The target is a HotDog ACOT-type domain-containing protein from the PVC group, and the sequence shown may be just one domain of it.

Target sequence: MKTYGHHIIVRQEHLNQYGYLFGGHVLSVIDGLAYIASVRTFPGRNFVTRAIEHAEFMAPARLGDLIEFQFGVERVGITSVVVRVKMFVRCGSCKGTGNLSFDGKIVMVCVDAEGCPVPVERRPAK

Starting minibinder: SLEASKKAKQIIAQMFDLFQALKAKGASSEEIKKTLSEAFRRFSSELNGYFSVMSFSGGRLRIEIFPRS

Predicted starting complex, target first:
Amino acid sequence: MKTYGHHIIVRQEHLNQYGYLFGGHVLSVIDGLAYIASVRTFPGRNFVTRAIEHAEFMAPARLGDLIEFQFGVERVGITSVVVRVKMFVRCGSCKGTGNLSFDGKIVMVCVDAEGCPVPVERRPAK
Amino acid sequence: SLEASKKAKQIIAQMFDLFQALKAKGASSEEIKKTLSEAFRRFSSELNGYFSVMSFSGGRLRIEIFPRS
Repeated sequence: MKTYGHHIIVRQEHLNQYGYLFGGHVLSVIDGLAYIASVRTFPGRNFVTRAIEHAEFMAPARLGDLIEFQFGVERVGITSVVVRVKMFVRCGSCKGTGNLSFDGKIVMVCVDAEGCPVPVERRPAK
Repeated sequence: SLEASKKAKQIIAQMFDLFQALKAKGASSEEIKKTLSEAFRRFSSELNGYFSVMSFSGGRLRIEIFPRS
């Protein structure tokens, strides 16, 4: 299975009022990554987020931390895929991959223009 | 539905923010578990048609929210 990477730096505008990485921002990024993994696996298809099968959060992230996301399609159903997303946190000058901070499974459903589920694999009608 | 999916994501985001705040305050594992459980129970009571579970152990917050079949 293909695994993709994405990196961000924790910036002031992404912190909540208590100085921690805003959960809404994290989920927004993860939602986009799940979509990216889905369309790269099944080009020409459209996907919407149906559910978060589970989400595990372990550690906070602070200003200046380097965030690395590792993500990819873990499971393929008939009309859906499950994307596994892991988030690692380390200081910007530190060596290594950092500490696992988030691990989640996002269910993406392949849909037509009307929002109805359709198979992820396209089959010619002929 | 799409509205239920958006609400589920909002609940998870709120739970992460609460968890981070508690960790940064130095709250004990017992206080974190109690506070998260109370908040999740209140938030998840508004999710009709969804199966929802939360657990906290080993310093990890785990949430599962998905539609009932």

All structures and effects on binding here are a model's predictions, presumably reasonable but not measured.

## Trial 1: F19L+R60Q

In the binder's first helix, F19 rested against target F57. On its second strand, R60 lay against target M58 and formed a salt bridge with E56. Predicted binding was essentially unchanged, and the starting design was kept. L19 only grazed target F57, and Q60 kept M58 but lost the salt bridge. A new hydrogen bond from binder K23 to the target's M58 backbone may have compensated.

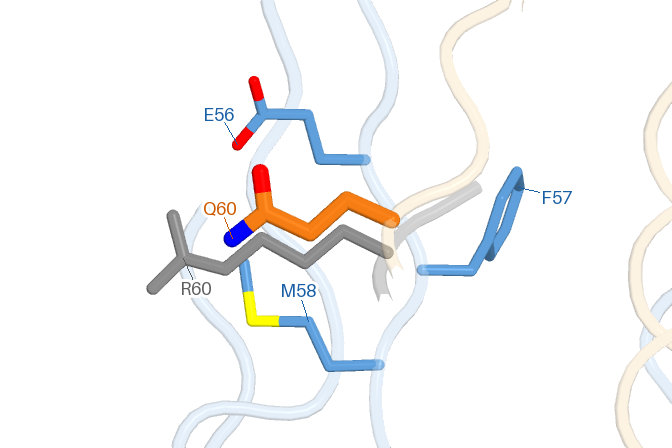
R60Q beside target E56, F57 and M58, with the old side chain in gray, the new one in orange and target residues in blue. Dashes in these pictures mark polar contacts in a single prediction; the description keeps to bonds found in a majority of the models.

## Trial 2: I63M+I65F

On the second strand, binder I63 shared a backbone hydrogen bond with target A55, while I65 brushed target A51, I52 and E53. The pair was predicted to strengthen binding and was carried forward. M63 kept the bond and reached target F57, and F65 formed a backbone hydrogen bond with target E53. The gain may reflect fuller pairing of the binder and target strands.

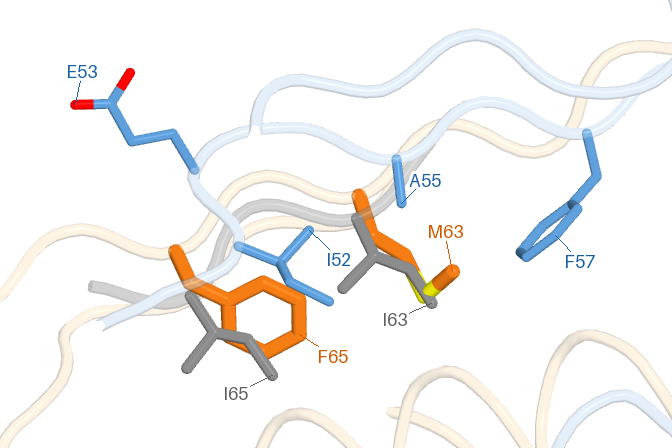
I63M+I65F with target I52, E53, A55 and F57.

## Trial 3: A13H+F19S

In the first helix, binder A13 sat against target G23, and F19 against target F57 and M58. The result was a large predicted loss, and both mutations were dropped. The binder could not be placed reliably, leaving its contacts unknown. Histidine may be too bulky so near the target's backbone, and serine gives up a hydrophobic surface that leucine had partly preserved.

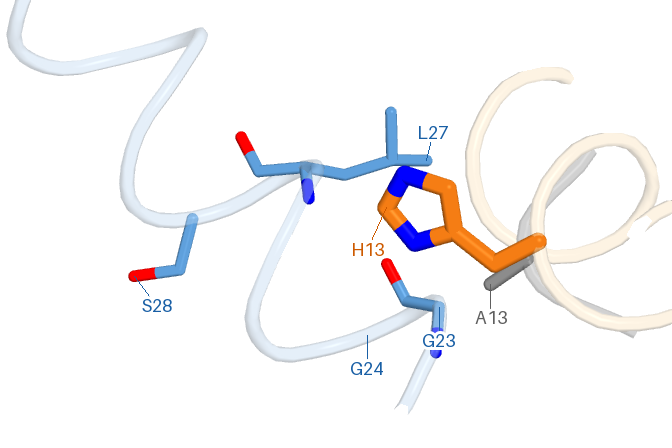
A13H near target G23, G24, L27 and S28, with the variant laid onto the earlier design's pose.

## Trial 4: S5N+D17Q

Binder S5 and D17, both in the first helix, hydrogen-bonded to the target's backbone at R50 and G23, respectively. The predicted effect was negative, so neither mutation was kept. N5 leaned on target R50 and Q17 on target F22, but both hydrogen bonds were gone. Ordinary packing probably made a poor substitute for these well-placed polar contacts.

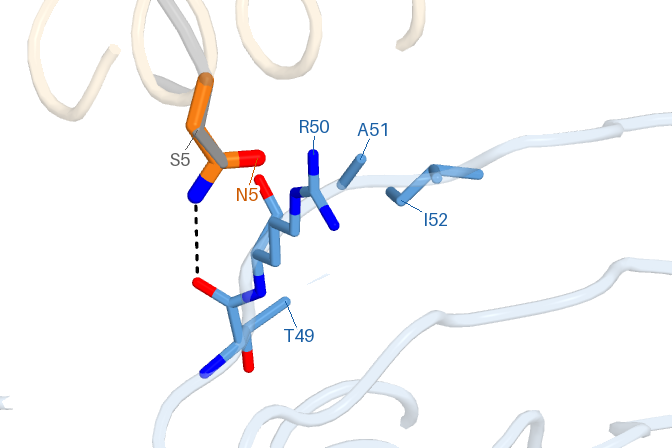
S5N with target T49, R50, A51 and I52.

## Trial 5: K9R+M63I

Binder K9, in the first helix, formed a salt bridge with target D31 and touched I52. Binder M63 paired with the backbone of target A55 and touched F57. Predicted binding held steady, and the best design so far stood. R9 reproduced lysine's contacts, while I63 kept the backbone bond but lost target F57. This hints that I65F mattered more than I63M in trial 2.

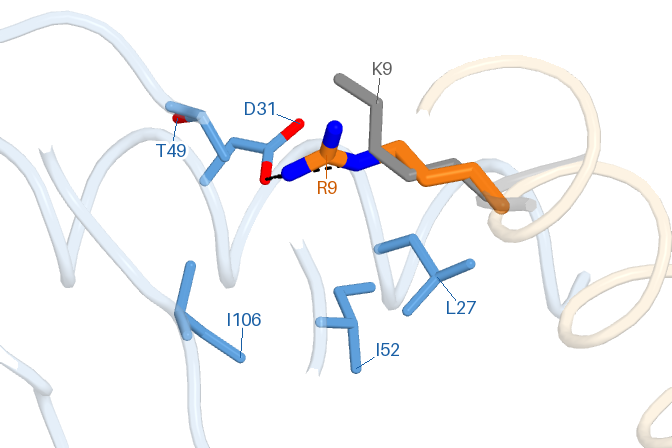
K9R among target L27, D31, T49 and I52.

## Trial 6: L61D+E64N

On the second strand, binder L61 met target F57 through both its side chain and a backbone hydrogen bond. Binder E64 only skimmed target E53 and H54. These mutations were predicted to weaken binding and were discarded. The modelled placement was too uncertain to read contacts from. L61D is the likelier cause, since it puts a charge by an aromatic ring and aspartate favors strands poorly.

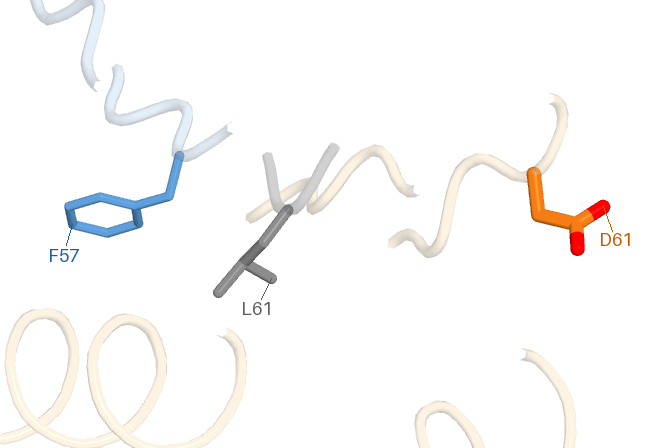
L61D by target F57, with the variant laid onto the earlier design's pose.

## Trial 7: A8M+I12A+L61M

In the first helix, binder A8 had no consistent contact, whereas I12 touched target L27, I52, A55 and F57. Binder L61 paired with and lay against target F57. A large predicted gain made this the best design so far.

M8 reached target A51 and I52, A12 retained only target L27, and M61 behaved like the leucine. Binder F65 now met target I52 through both backbone and side chain, and S5 shifted its hydrogen bond to target T49. Moving bulk one helical turn, from position 12 to 8, may have seated the binder better, though no mutation was tested alone.

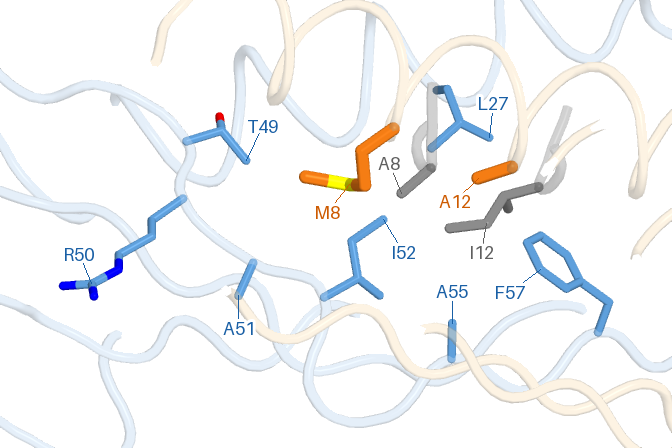
I12A+A8M with target L27, A51, I52, A55 and F57.

## Trial 8: F16Q+R60K+P67L

Binder F16, in the first helix, touched target G23, V26 and F57. On the second strand, R60 met target E56 and M58, and P67 rested on target R50. The combination was predicted to weaken binding greatly and was dropped. Q16 lost target V26, K60 lost the E56 salt bridge, and L67 still touched target R50. Losing that bridge had been tolerated in trial 1, so a polar amide on a hydrophobic patch is the stronger suspect, although P67L may have contributed.

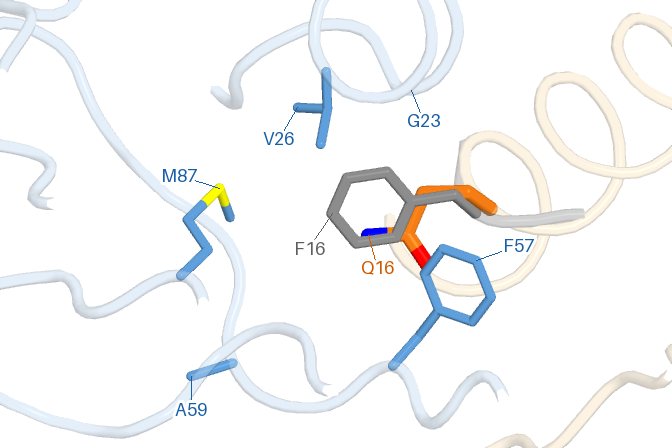
F16Q with target G23, V26 and F57.

## Trial 9: Q20S+F66R

Binder Q20, in the first helix, touched target Y20 and P60 and hydrogen-bonded to the target's backbone at L21 and A61. On the second strand, binder F66 just grazed target A51. The predicted effect was positive, and both mutations were adopted. S20 made only faint contacts, R66 remained marginal, and binder K23 gained target P60. These contacts do not explain the gain.

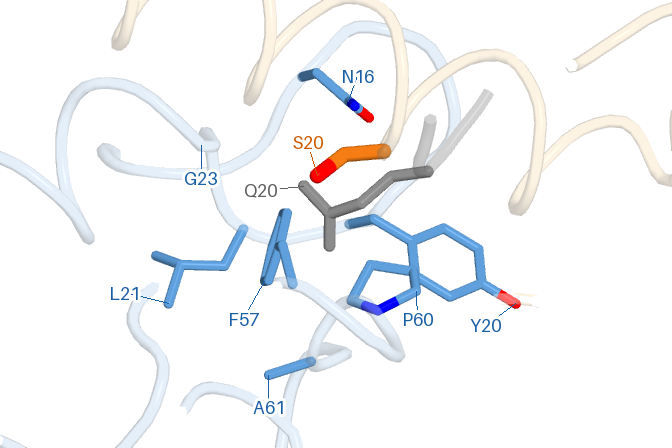
Q20S with target Y20, L21, P60 and A61.

## Trial 10: S20I+F43L+M63V

Binder S20 lightly touched the target around L21 and P60, F43 in the second helix had no lasting target contact, and M63 paired with target A55. There was no appreciable predicted change, so none was kept. I20 settled against target Y20, F57 and P60, L43 stayed out of the interface, and V63 preserved the backbone bond. Binder K23 lost target P60 and M61 lost its packing against target F57, perhaps cancelling the added contact.

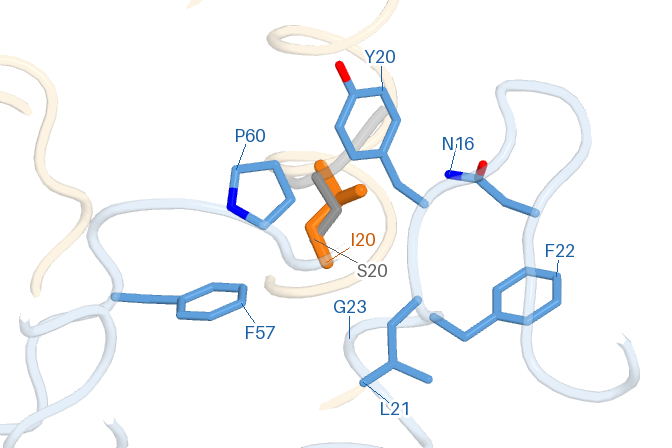
S20I with target Y20, F57 and P60.

## Trial 11: D17E+R62K

Binder D17 hydrogen-bonded to the backbone of target G23 and G24, and R62, on the second strand, formed a salt bridge with target E56. The predicted effect was neutral, and the best design so far remained. E17 kept the bond to target G23 and touched F22, while K62 touched target E56 without the bridge. An acidic side chain of either length seems able to engage the backbone here.

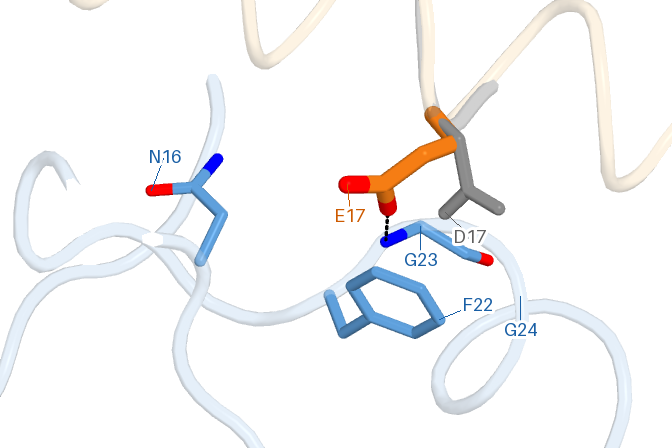
D17E with target F22, G23 and G24.

## Trial 12: S5H+K25V

At opposite ends of the first helix, binder S5 hydrogen-bonded to the backbone of target T49, and K25 touched target Y18. This pair gave a predicted loss and was set aside. H5 kept the bond and added target R50, and V25 still touched target Y18, so lost contacts are no explanation. Position 5 may prefer a small residue, or valine may suit the helix less well than lysine.

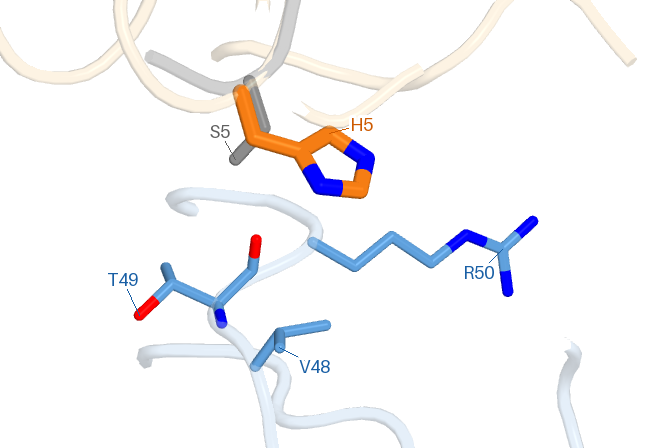
S5H with target V48, T49 and R50.

## Trial 13: F16I+I32M+E64S

Binder F16 touched target G23, L27, F57 and F102. Binder I32, in the second helix, made no regular target contact, and E64 skimmed the target from I52 to H54. Together the mutations were predicted to strengthen binding, and all were carried forward. I16 retained target G23 and F57, and M32 stayed off the interface. Binder S64 and the backbone of M63 both gained hydrogen bonds to the target's H54 backbone. Closer strand pairing is a plausible reason, perhaps helped by a smaller but still hydrophobic residue at 16.

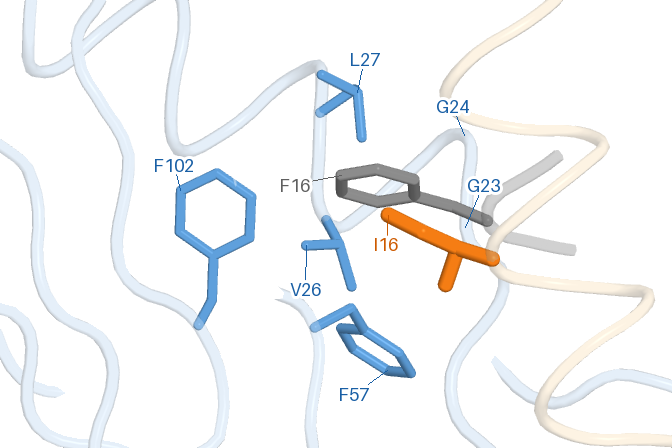
F16I with target G23, L27, F57 and F102.

## Trial 14: D17F+P67Y

Binder D17 hydrogen-bonded to the backbone of target G23, and P67 lay against target R50 and A51. Binding was predicted to weaken, and the mutations were not kept. F17 touched target N16 but could not make the hydrogen bond, and Y67 retained only target R50. As in trial 4, the predicted loss came with a broken bond to G23, though replacing the proline may also have hurt.

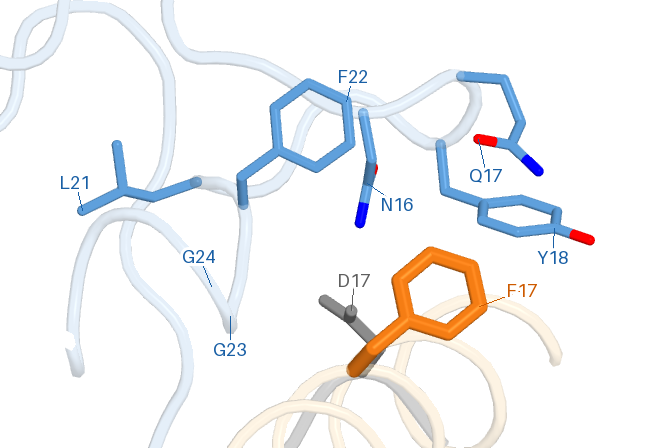
D17F with target N16, F22, G23 and G24.

## Trial 15: K9M+M61I

Binder K9 formed its salt bridge with target D31, and M61 paired with and touched target F57. Predicted binding hardly moved, leaving the best design so far in place. M9 lay against target D31 and I52, and I61 kept methionine's contacts. Added hydrophobic contact may have offset the lost salt bridge.

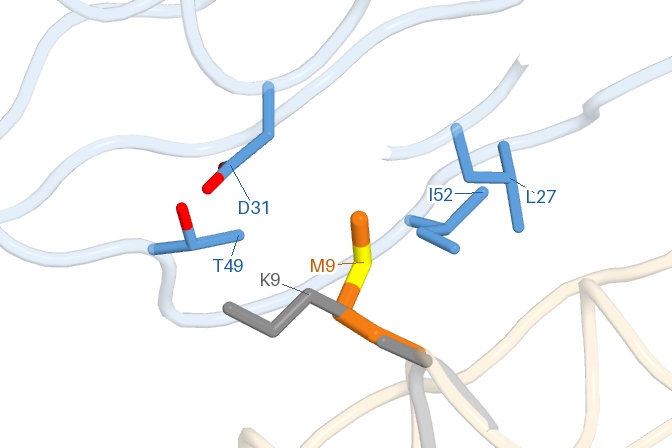
K9M with target L27, D31, T49 and I52.

## Trial 16: F19Y+R62K

Binder F19 rested on target F57, M58 and P60, and R62 formed a salt bridge with target E56. Neither a gain nor a loss was predicted, and the pair was not adopted. Y19 kept those contacts and added a hydrogen bond to the target's M58 backbone, while K62 retained the bridge this time. The new bond may only have repaid the cost of taking a hydroxyl out of water.

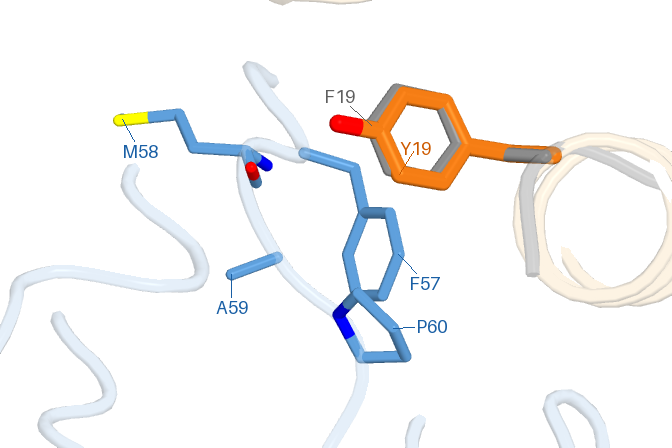
F19Y with target F57, M58, A59 and P60.

## The final design

The best design overall came from trial 13 and combined the mutations of trials 2, 7, 9 and 13. It was predicted to bind far more strongly than the starting design, with a confidently modelled interface.

Final sequence: SLEASKKMKQIAAQMIDLFSALKAKGASSEEMKKTLSEAFRRFSSELNGYFSVMSFSGGRMRMSFRPRS

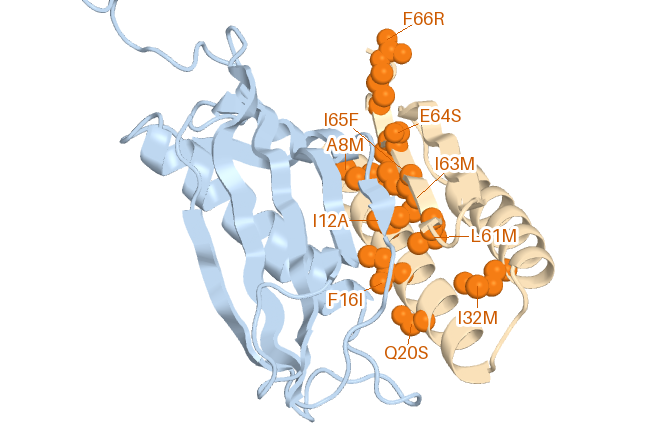
The whole final complex, with the target in pale blue, the binder in pale orange and side chains that differ from the start as orange spheres.

## What this target wants

The predictions favor a binder strand that pairs with the target's I52 to F57 through binder positions 61, 63 and 65. Hydrophobic residues suited these positions: methionine, leucine or isoleucine at 61, methionine, isoleucine or valine at 63, and phenylalanine at 65. Serine at 64 could add a hydrogen bond to target H54.

Along the first helix, they favor methionine at 8 against target A51 and I52, alanines at 12 and 13 facing target L27 and G23, and hydrophobic residues at 16 and 19 against target F57. Serine at 5 and an acidic residue at 17 supplied hydrogen bonds to the target's backbone. The salt bridges to target D31 and E56 each appeared dispensable, and position 20 accepted serine or isoleucine.

The predictions argue against larger residues at binder positions 5 and 13, polar ones at 16 and 19, aspartate at 61, losing the acid at 17, and replacing P67. Each of these came with other mutations, so the individual warnings are inferences.